# Fitting a minibinder to a strand edge and helix on a flavin-dependent oxidoreductase

The edge of a β-strand offers backbone groups that need precisely aligned hydrogen-bond partners, while a helix face offers side chains to be matched in shape and charge. This site on an LLM class flavin-dependent oxidoreductase from Pseudomonadota posed both problems at once. All structures and outcomes here were computed rather than measured, so real binding may differ.

Target: MLSRTQPRPDDAPDAALWDIQDPIVDAYLAALPAGCVPRIMGSRSVFVADSRAEAHALAEAGIRRSGLVKEPDGAQTLEMLIRRMDLHVGTPDDVIRSLRADRTLARVTDIACQVHPMDPPHAQTLRSIELIAREVAPALGLR

Starting binder: QKKKKKKEKLKKKVKELFEKFREMLKKNSDLKVFIKFIKEIAKVVPKIDDVIVELRFRKPGGKISLIVDFNGDDEIELEQ

Predicted starting complex, target first:
């Protein structure tokens, strides 16, 4: 399984997740015996809300609870943190766009959406699950 | 030990609900029904350490599965 986030090397801290994962997929496919059907699962953190403001507020609250935000001067905007933590957060359109931009995700055979990243409230988690199944997955050709 | 016993109790409850939902899905595999079952499972699963809830999709246009993963012990799957 390809992890939903991975540490970056010290000399490339801004590398995209696909820069880490594409070589792993390449090695797997190169080692796959002839006639075997590939099975590649990509895990992603996904949270969808009816508005971007709501999705971002919930992501921010979750990030604050985790203690990962220690930057005192605003050098780390919420959008930078979402990107660095490999989160797919927003409206259905936002999440469709960010998942489509993920180069490794186009190569996987299965997508696993972790649906409660940063432990959002229960009601919003249920709504996110519905939006993923009804709107995000069909737009990506998954339903 | 208390954590492990609570985890096993939750696993048993999830398995019982999944067996019920599998029987109902055999008769009606509509997406609306499957989403209702997802919502019921999400109400039961507490946010305890080492339990993850996922939606899995197989490409192309494949089946949807609801996964409750007990973080390396085993995972329980409900497939549409």
């Amino acid at each position: 399984m390809l992890s939903r986030t991975q540490p970056r090397p010290d000399d490339a801290p801004d590398a995209a997740l696909w820069d880490i994962q594409d070589p792993i997929v390449d090695a797997y496919l190169a080692a796959l015996p002839a006639g075997c059907v590939p099975r590649i699962m990509g895990s992603r953190s996904v949270f969808v809300a009816d508005s971007r403001a709501e999705a971002h507020a919930l992501a921010e609250a979750g990030i604050r609870r985790s203690g990962l935000v220690k930057e005192p001067d605003g050098a780390q905007t919420l959008e930078m943190l979402i990107r660095r933590m490999d989160l797919h957060v927003g409206t259905p359109d936002d999440v469709i766009r960010s998942l489509r931009a993920d180069r490794t995700l186009a190569r996987v055979t299965d997508i696993a959406c972790q649906v409660h990243p940063m432990d959002p409230p229960h009601a919003q988690t249920l709504r996110s699950i519905e939006l993923i199944a009804r709107e995000v997955a069909p737009a990506l050709g998954l339903r | 030990q208390k954590k492990k016993k609570k985890k096993e109790k939750l696993k048993k409850k999830v398995k019982e609900l999944f067996e019920k939902f599998r029987e109902m899905l055999k008769k009606n595999s509509d997406l609306k029904v499957f989403i209702k079952f997802i919502k019921e499972i999400a109400k039961v699963v507490p946010k305890i350490d080492d339990v993850i809830v996922e939606l899995r999709f197989r490409k192309p246009g494949g089946k949807i599965s609801l996964i409750v993963d007990f973080n390396g012990d085993d995972e329980i799957e409900l497939e549409q």

The 80-residue binder began with its first strand paired along target Ile111 to Val115, and its second helix against target Leu126 to Arg134. Each design was built from and compared with the best so far, called the reference.

## 1. K39R

K39R left predicted binding unchanged. In the binder's second helix, arginine preserved the lysine's salt bridge to target Glu130 and its contact with Leu126, so either long, positive side chain seemed to serve.

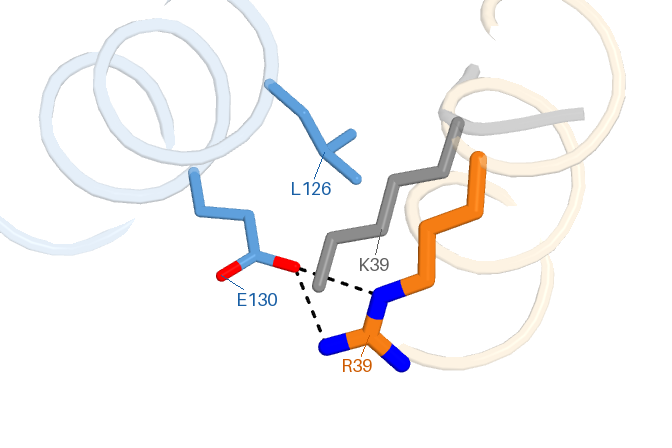
K39R beside target Leu126 and Glu130, with the old side chain gray, the new one orange and target residues blue. Each close-up shows one of several predicted models, with close polar atoms joined by dashes; a bond that most other predictions lack is treated as absent in the text.

## 2. R58I

R58I, in the first strand, was predicted to be harmless. Arginine had formed a salt bridge with target Asp110 while sitting near the positive Arg39; isoleucine only grazed Thr109 and Asp110. Losing an attraction and a repulsion together may have evened out.

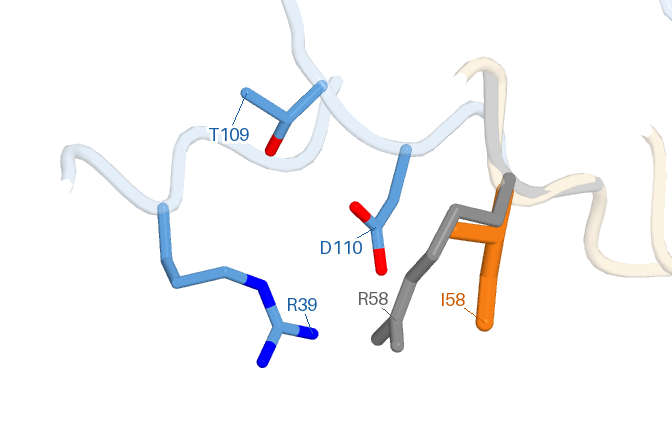
R58I with target Arg39, Thr109 and Asp110.

## 3. P46H

P46H improved predicted binding and became the reference. Proline had made no lasting target contact, whereas histidine rested against target His122. Binder Gly62 also gained a backbone hydrogen bond to target Leu142. These contacts may explain the gain, as may removing a proline from the second helix.

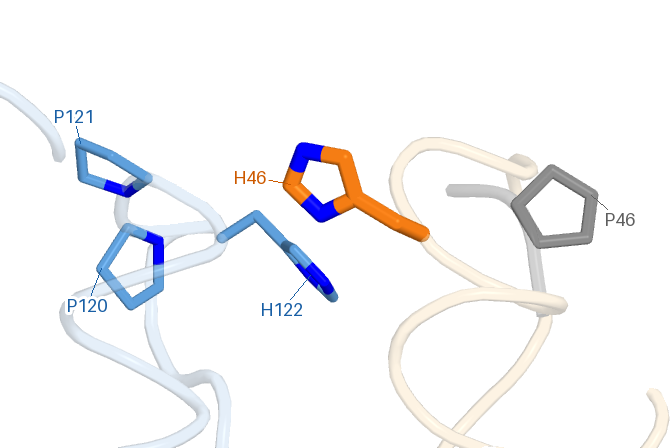
P46H with target Pro120, Pro121 and His122.

## 4. D49P

The D49P design ranked level with the reference. Neither residue engaged the target steadily, and this binder loop apparently tolerated proline's restricted backbone.

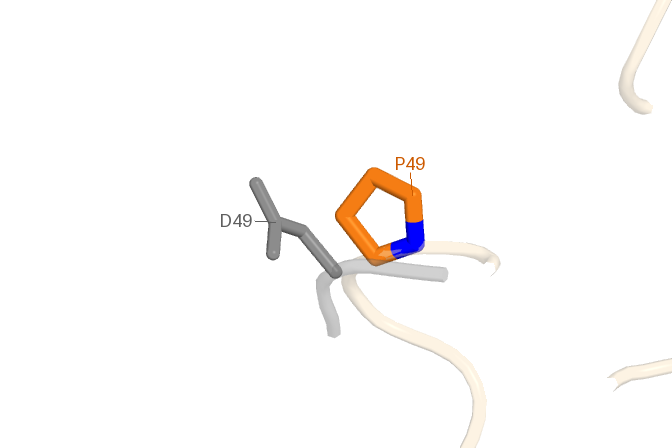
D49P, with no target residue near enough to draw.

## 5. E54D and K59F

Together, E54D and K59F reduced predicted binding. In the first strand, the shorter acid traded contact with target Cys113 for a hydrogen bond to Gln114. In the following loop, phenylalanine kept the backbone bond to target Thr109 but lost the lysine's contact with Val108 and its hydrogen bond to the Leu105 backbone, which a phenyl ring cannot make. This design alone could not apportion the blame.

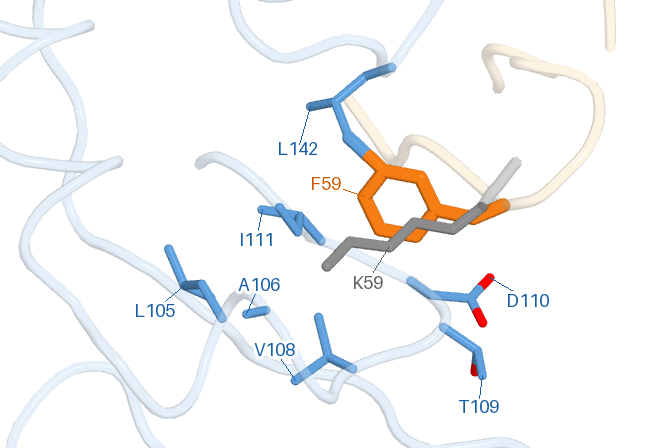
K59F with target Leu105, Ala106, Val108, Thr109, Asp110, Ile111 and Leu142.

## 6. I35F

I35F made predicted binding far weaker. Isoleucine in the second helix had sat against target Ala133 and Arg134, and phenylalanine reached Ile129 and Glu130 as well. However, binder Lys39 lost its salt bridge, and binder Val53 lost its hydrogen bond to target His116 and its packing against Val115. The ring probably wedged the binder out of position.

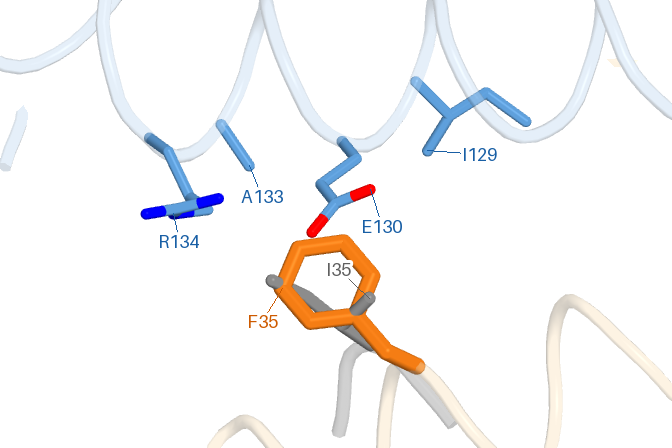
I35F with target Ile129, Glu130, Ala133 and Arg134.

## 7. L55P

L55P, midway along the first strand, was predicted to be harmful. A backbone hydrogen bond to target Cys113 survived, but leucine's contacts with Val115 and Ile132 gave way to ones with Cys113 and Ile129. Proline likely filled this hydrophobic patch less well, and it generally suits strands poorly.

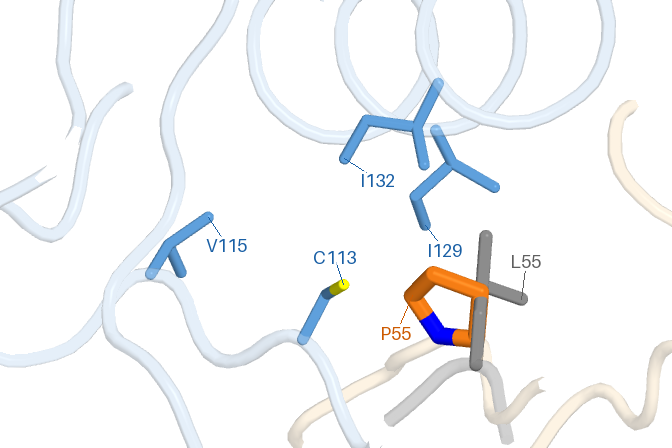
L55P with target Cys113, Val115, Ile129 and Ile132.

## 8. V51Q

With V51Q, predicted binding was unchanged. Both residues merely brushed target His116 from a binder loop, suggesting that polarity mattered little here.

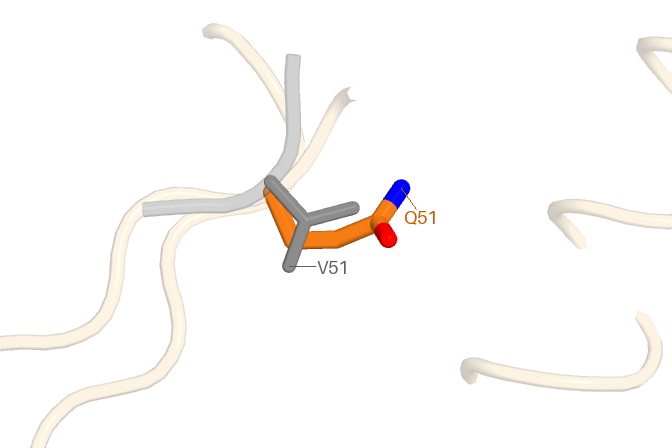
V51Q, with no target residue close enough to show.

## 9. K32R

K32R was predicted to be harmless. The second-helix lysine had scarcely reached target Arg134, and arginine brought a like charge close to it without apparent cost, perhaps because water screened the repulsion.

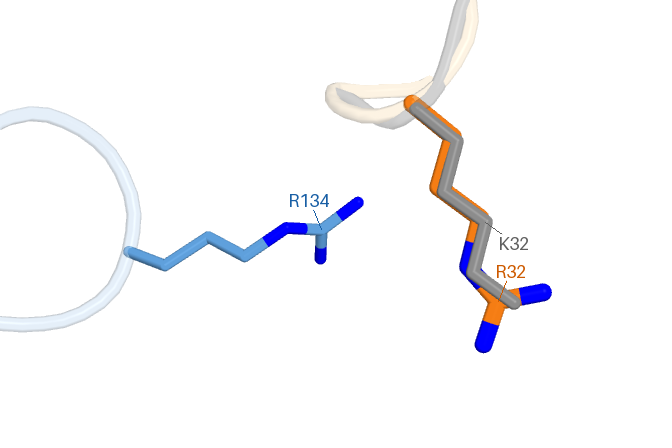
K32R with target Arg134.

## 10. E54D

On its own, E54D ranked about the same as the reference. Aspartate kept the strand's contact with target Cys113, although hydrogen bonds from binder Gly62 and Gln80 to target Arg143 disappeared. This pointed to K59F, or the combination, as the problem in design 5.

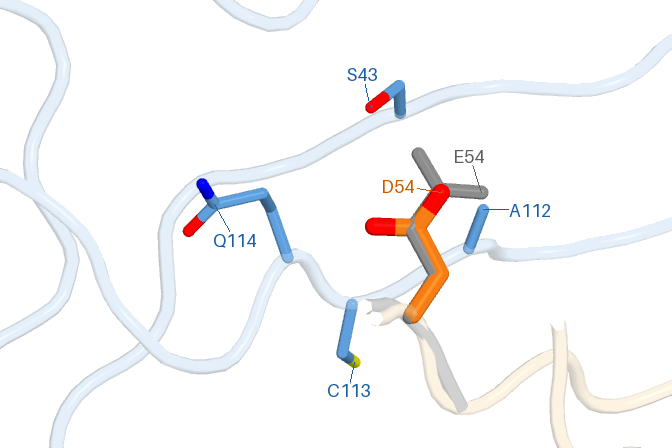
E54D with target Ser43, Ala112, Cys113 and Gln114.

## 11. L55D

The L55D design ranked far lower, and the binder could no longer be placed on the target with confidence. Leucine had combined backbone pairing to target Cys113 with nonpolar contacts to Val115 and Ile132. Burying a carboxylate there would presumably strip away its water with little compensation.

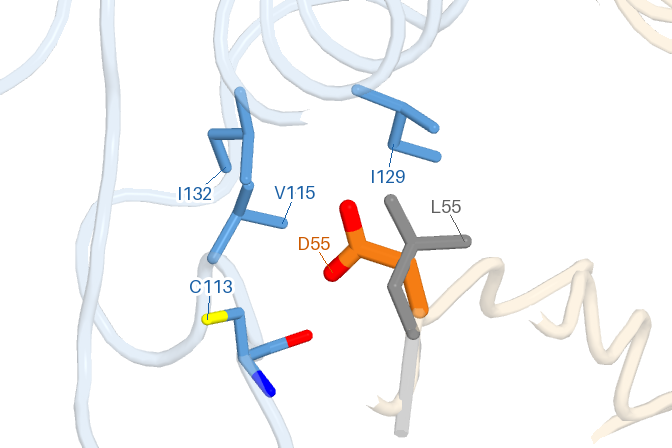
L55D with target Cys113, Val115, Ile129 and Ile132.

## 12. K59E

K59E weakened predicted binding. Glutamate retained only the loop's backbone bond to target Thr109, losing the hydrogen bond to Leu105 and the contacts with Val108, Thr109, Ile111 and Leu142. Binder Gly61 and Gly62 also lost backbone bonds. Lysine probably fitted because it pairs a hydrocarbon stem with a hydrogen-bond donor, unlike glutamate or phenylalanine.

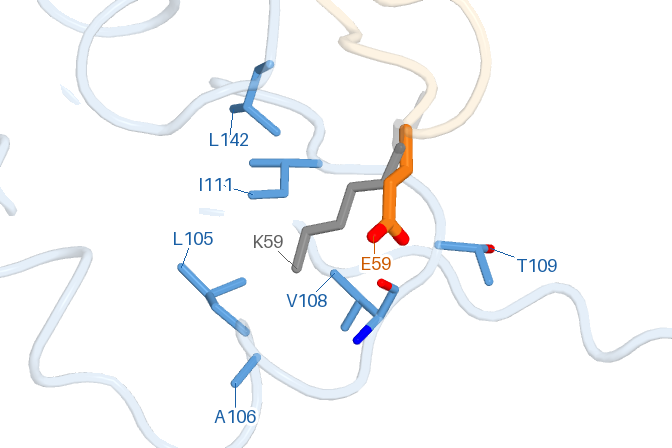
K59E with target Leu105, Ala106, Val108, Thr109, Ile111 and Leu142.

## 13. K43N

K43N was predicted to be helpful and joined P46H in the reference. Lysine in the second helix had leaned against target His122 and Leu126, whereas asparagine hydrogen-bonded to His122. A short, directed polar contact may have been worth more than the touch of a flexible chain.

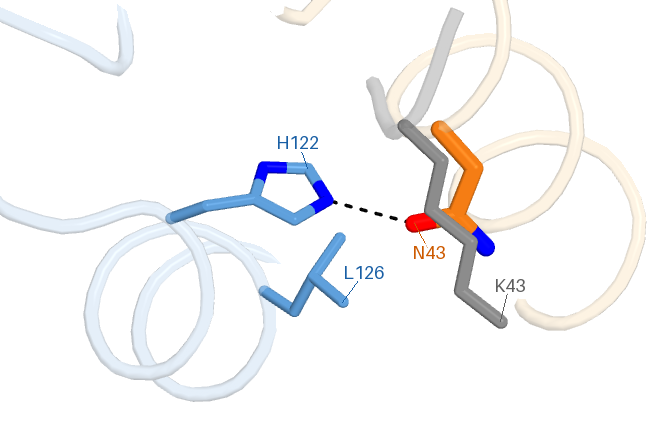
K43N with target His122 and Leu126.

## 14. A42F

Predicted binding was unchanged by A42F. Alanine in the second helix had hardly reached target His122 and Leu126; phenylalanine met both, plus His116, Thr125 and Ile129. Binder Gly61 and Gly62 lost backbone bonds to target Gly141 and Leu142, possibly offsetting the extra packing.

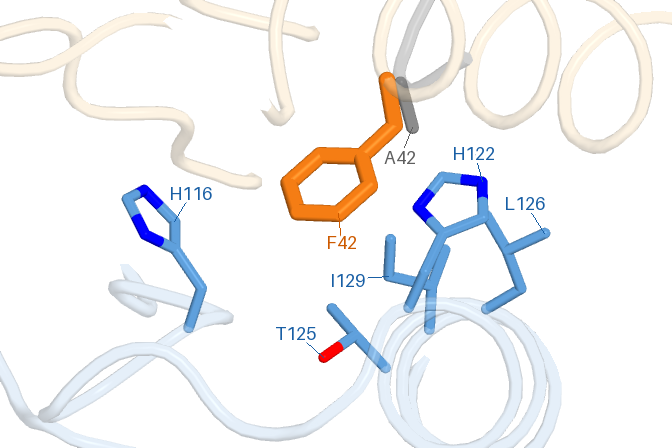
A42F with target His116, His122, Thr125, Leu126 and Ile129.

## 15. A42Q and R56K

Combining A42Q and R56K strengthened predicted binding, and both were carried forward. Glutamine reached beyond alanine to lie against target His122, Thr125, Leu126 and Ile129. In the first strand, lysine kept the arginine's contact with target Met41 and exchanged Ala112 for Asp110.

Nearby, binder Glu54 gained a salt bridge to target Arg4, a hydrogen bond to Ser43 and contact with Ala112. Better filling between the helices and this polar network could both have contributed, but neither substitution was tested alone.

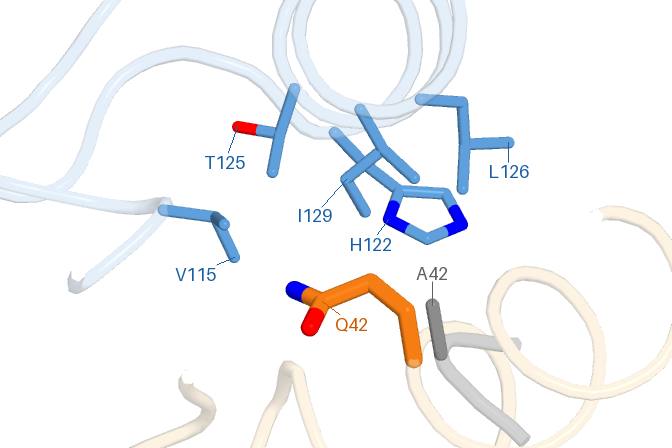
A42Q with target Val115, His122, Thr125, Leu126 and Ile129.

## 16. I35W and N43R

The design with I35W and N43R, both in the second helix, ranked lower. Tryptophan met target Ile129 and Glu130 instead of Ala133 and Arg134, while arginine gave up the asparagine's hydrogen bond to target His122. Binder Lys39 lost its salt bridge, as with I35F, which suggested crowding again, although either substitution could have been responsible.

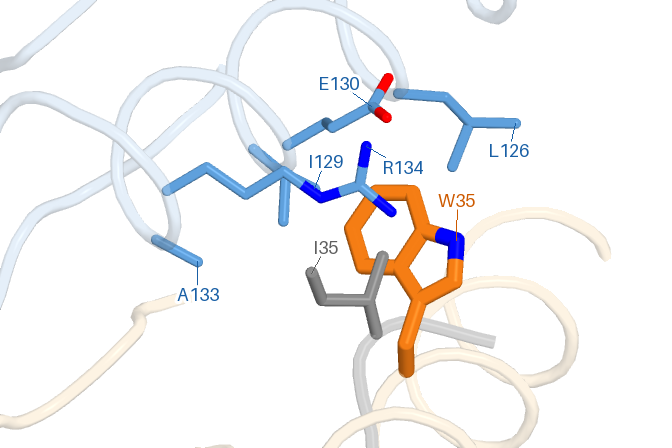
I35W with target Leu126, Ile129, Glu130, Ala133 and Arg134.

## 17. I64A

I64A reduced predicted binding. From the binder's second strand, isoleucine had rested against target Arg143, which alanine could hardly reach. Binder Ile52 also lost contact with target Gln114. The larger side chain may have supported both the interface and the binder's own fold.

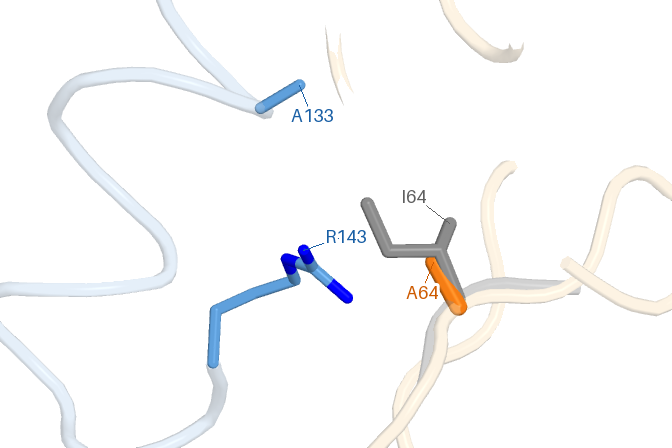
I64A with target Ala133 and Arg143.

## 18. K32D

K32D left predicted binding about where it was. Aspartate turned a glancing contact with target Arg134 into a salt bridge. Since neither this nor K32R changed the ranking, charge at this helix position seemed to count for little.

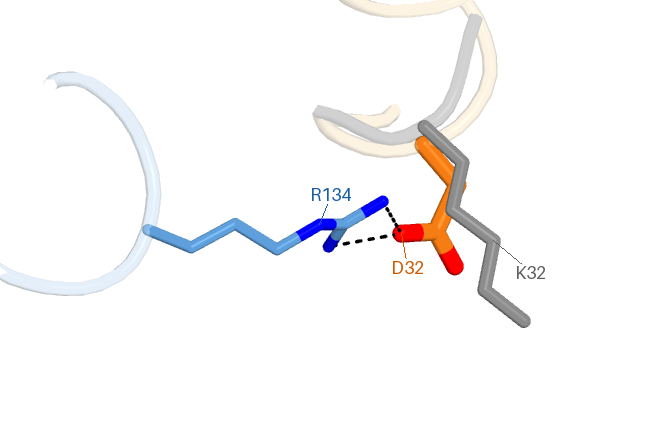
K32D with target Arg134.

## 19. V33L

V33L was predicted to be harmless. Neither side chain made lasting target contact from the second helix, and the loss of binder Gly62's hydrogen bond to target Arg143 carried no evident penalty.

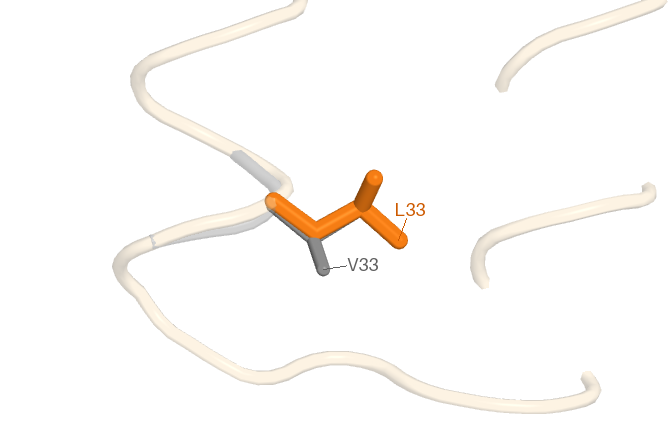
V33L, with no target residue within drawing range.

## What the predictions favor

The best design was number 15, carrying A42Q, K43N, P46H and R56K. It ranked far higher than the starting binder, and its interface was predicted with confidence.

Final binder: QKKKKKKEKLKKKVKELFEKFREMLKKNSDLKVFIKFIKEIQNVVHKIDDVIVELKFRKPGGKISLIVDFNGDDEIELEQ

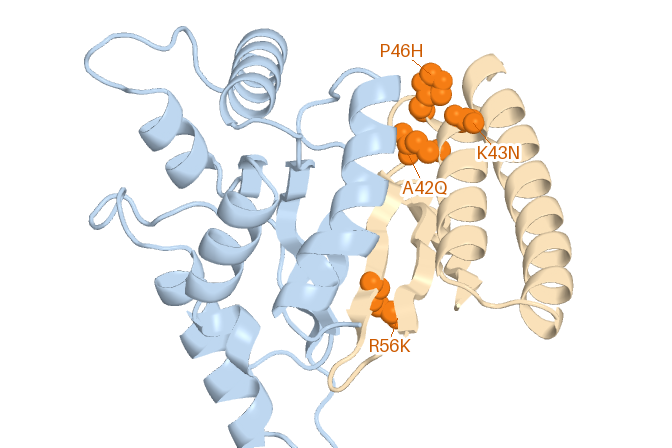
The final complex, with the target pale blue, the binder pale orange and side chains that differ from the start as orange spheres.

The predictions favor a binder strand paired through Val53, Leu55 and Phe57 to target Val115, Cys113 and Ile111. Binder position 55 appears to need a hydrophobic, strand-compatible side chain such as leucine. Beyond the strand, position 59 suits lysine, which can reach the target Leu105 backbone, and position 64 suits enough nonpolar bulk to meet target Arg143.

On the binder helix, they favor isoleucine at 35 and accept lysine or arginine at 39, opposite target Glu130. Around target His122 they prefer the binder's Asn43 and His46, with Gln42 supported only in combination with Lys56.

The substitutions to avoid are proline or aspartate at 55, glutamate and probably phenylalanine at 59, large aromatics at 35, and alanine at 64. Binder positions 32, 33, 49, 51 and 58 tolerated what was tried. Added contacts did not by themselves improve predicted binding, so a new side chain is best judged by what it preserves across the interface as well as what it touches.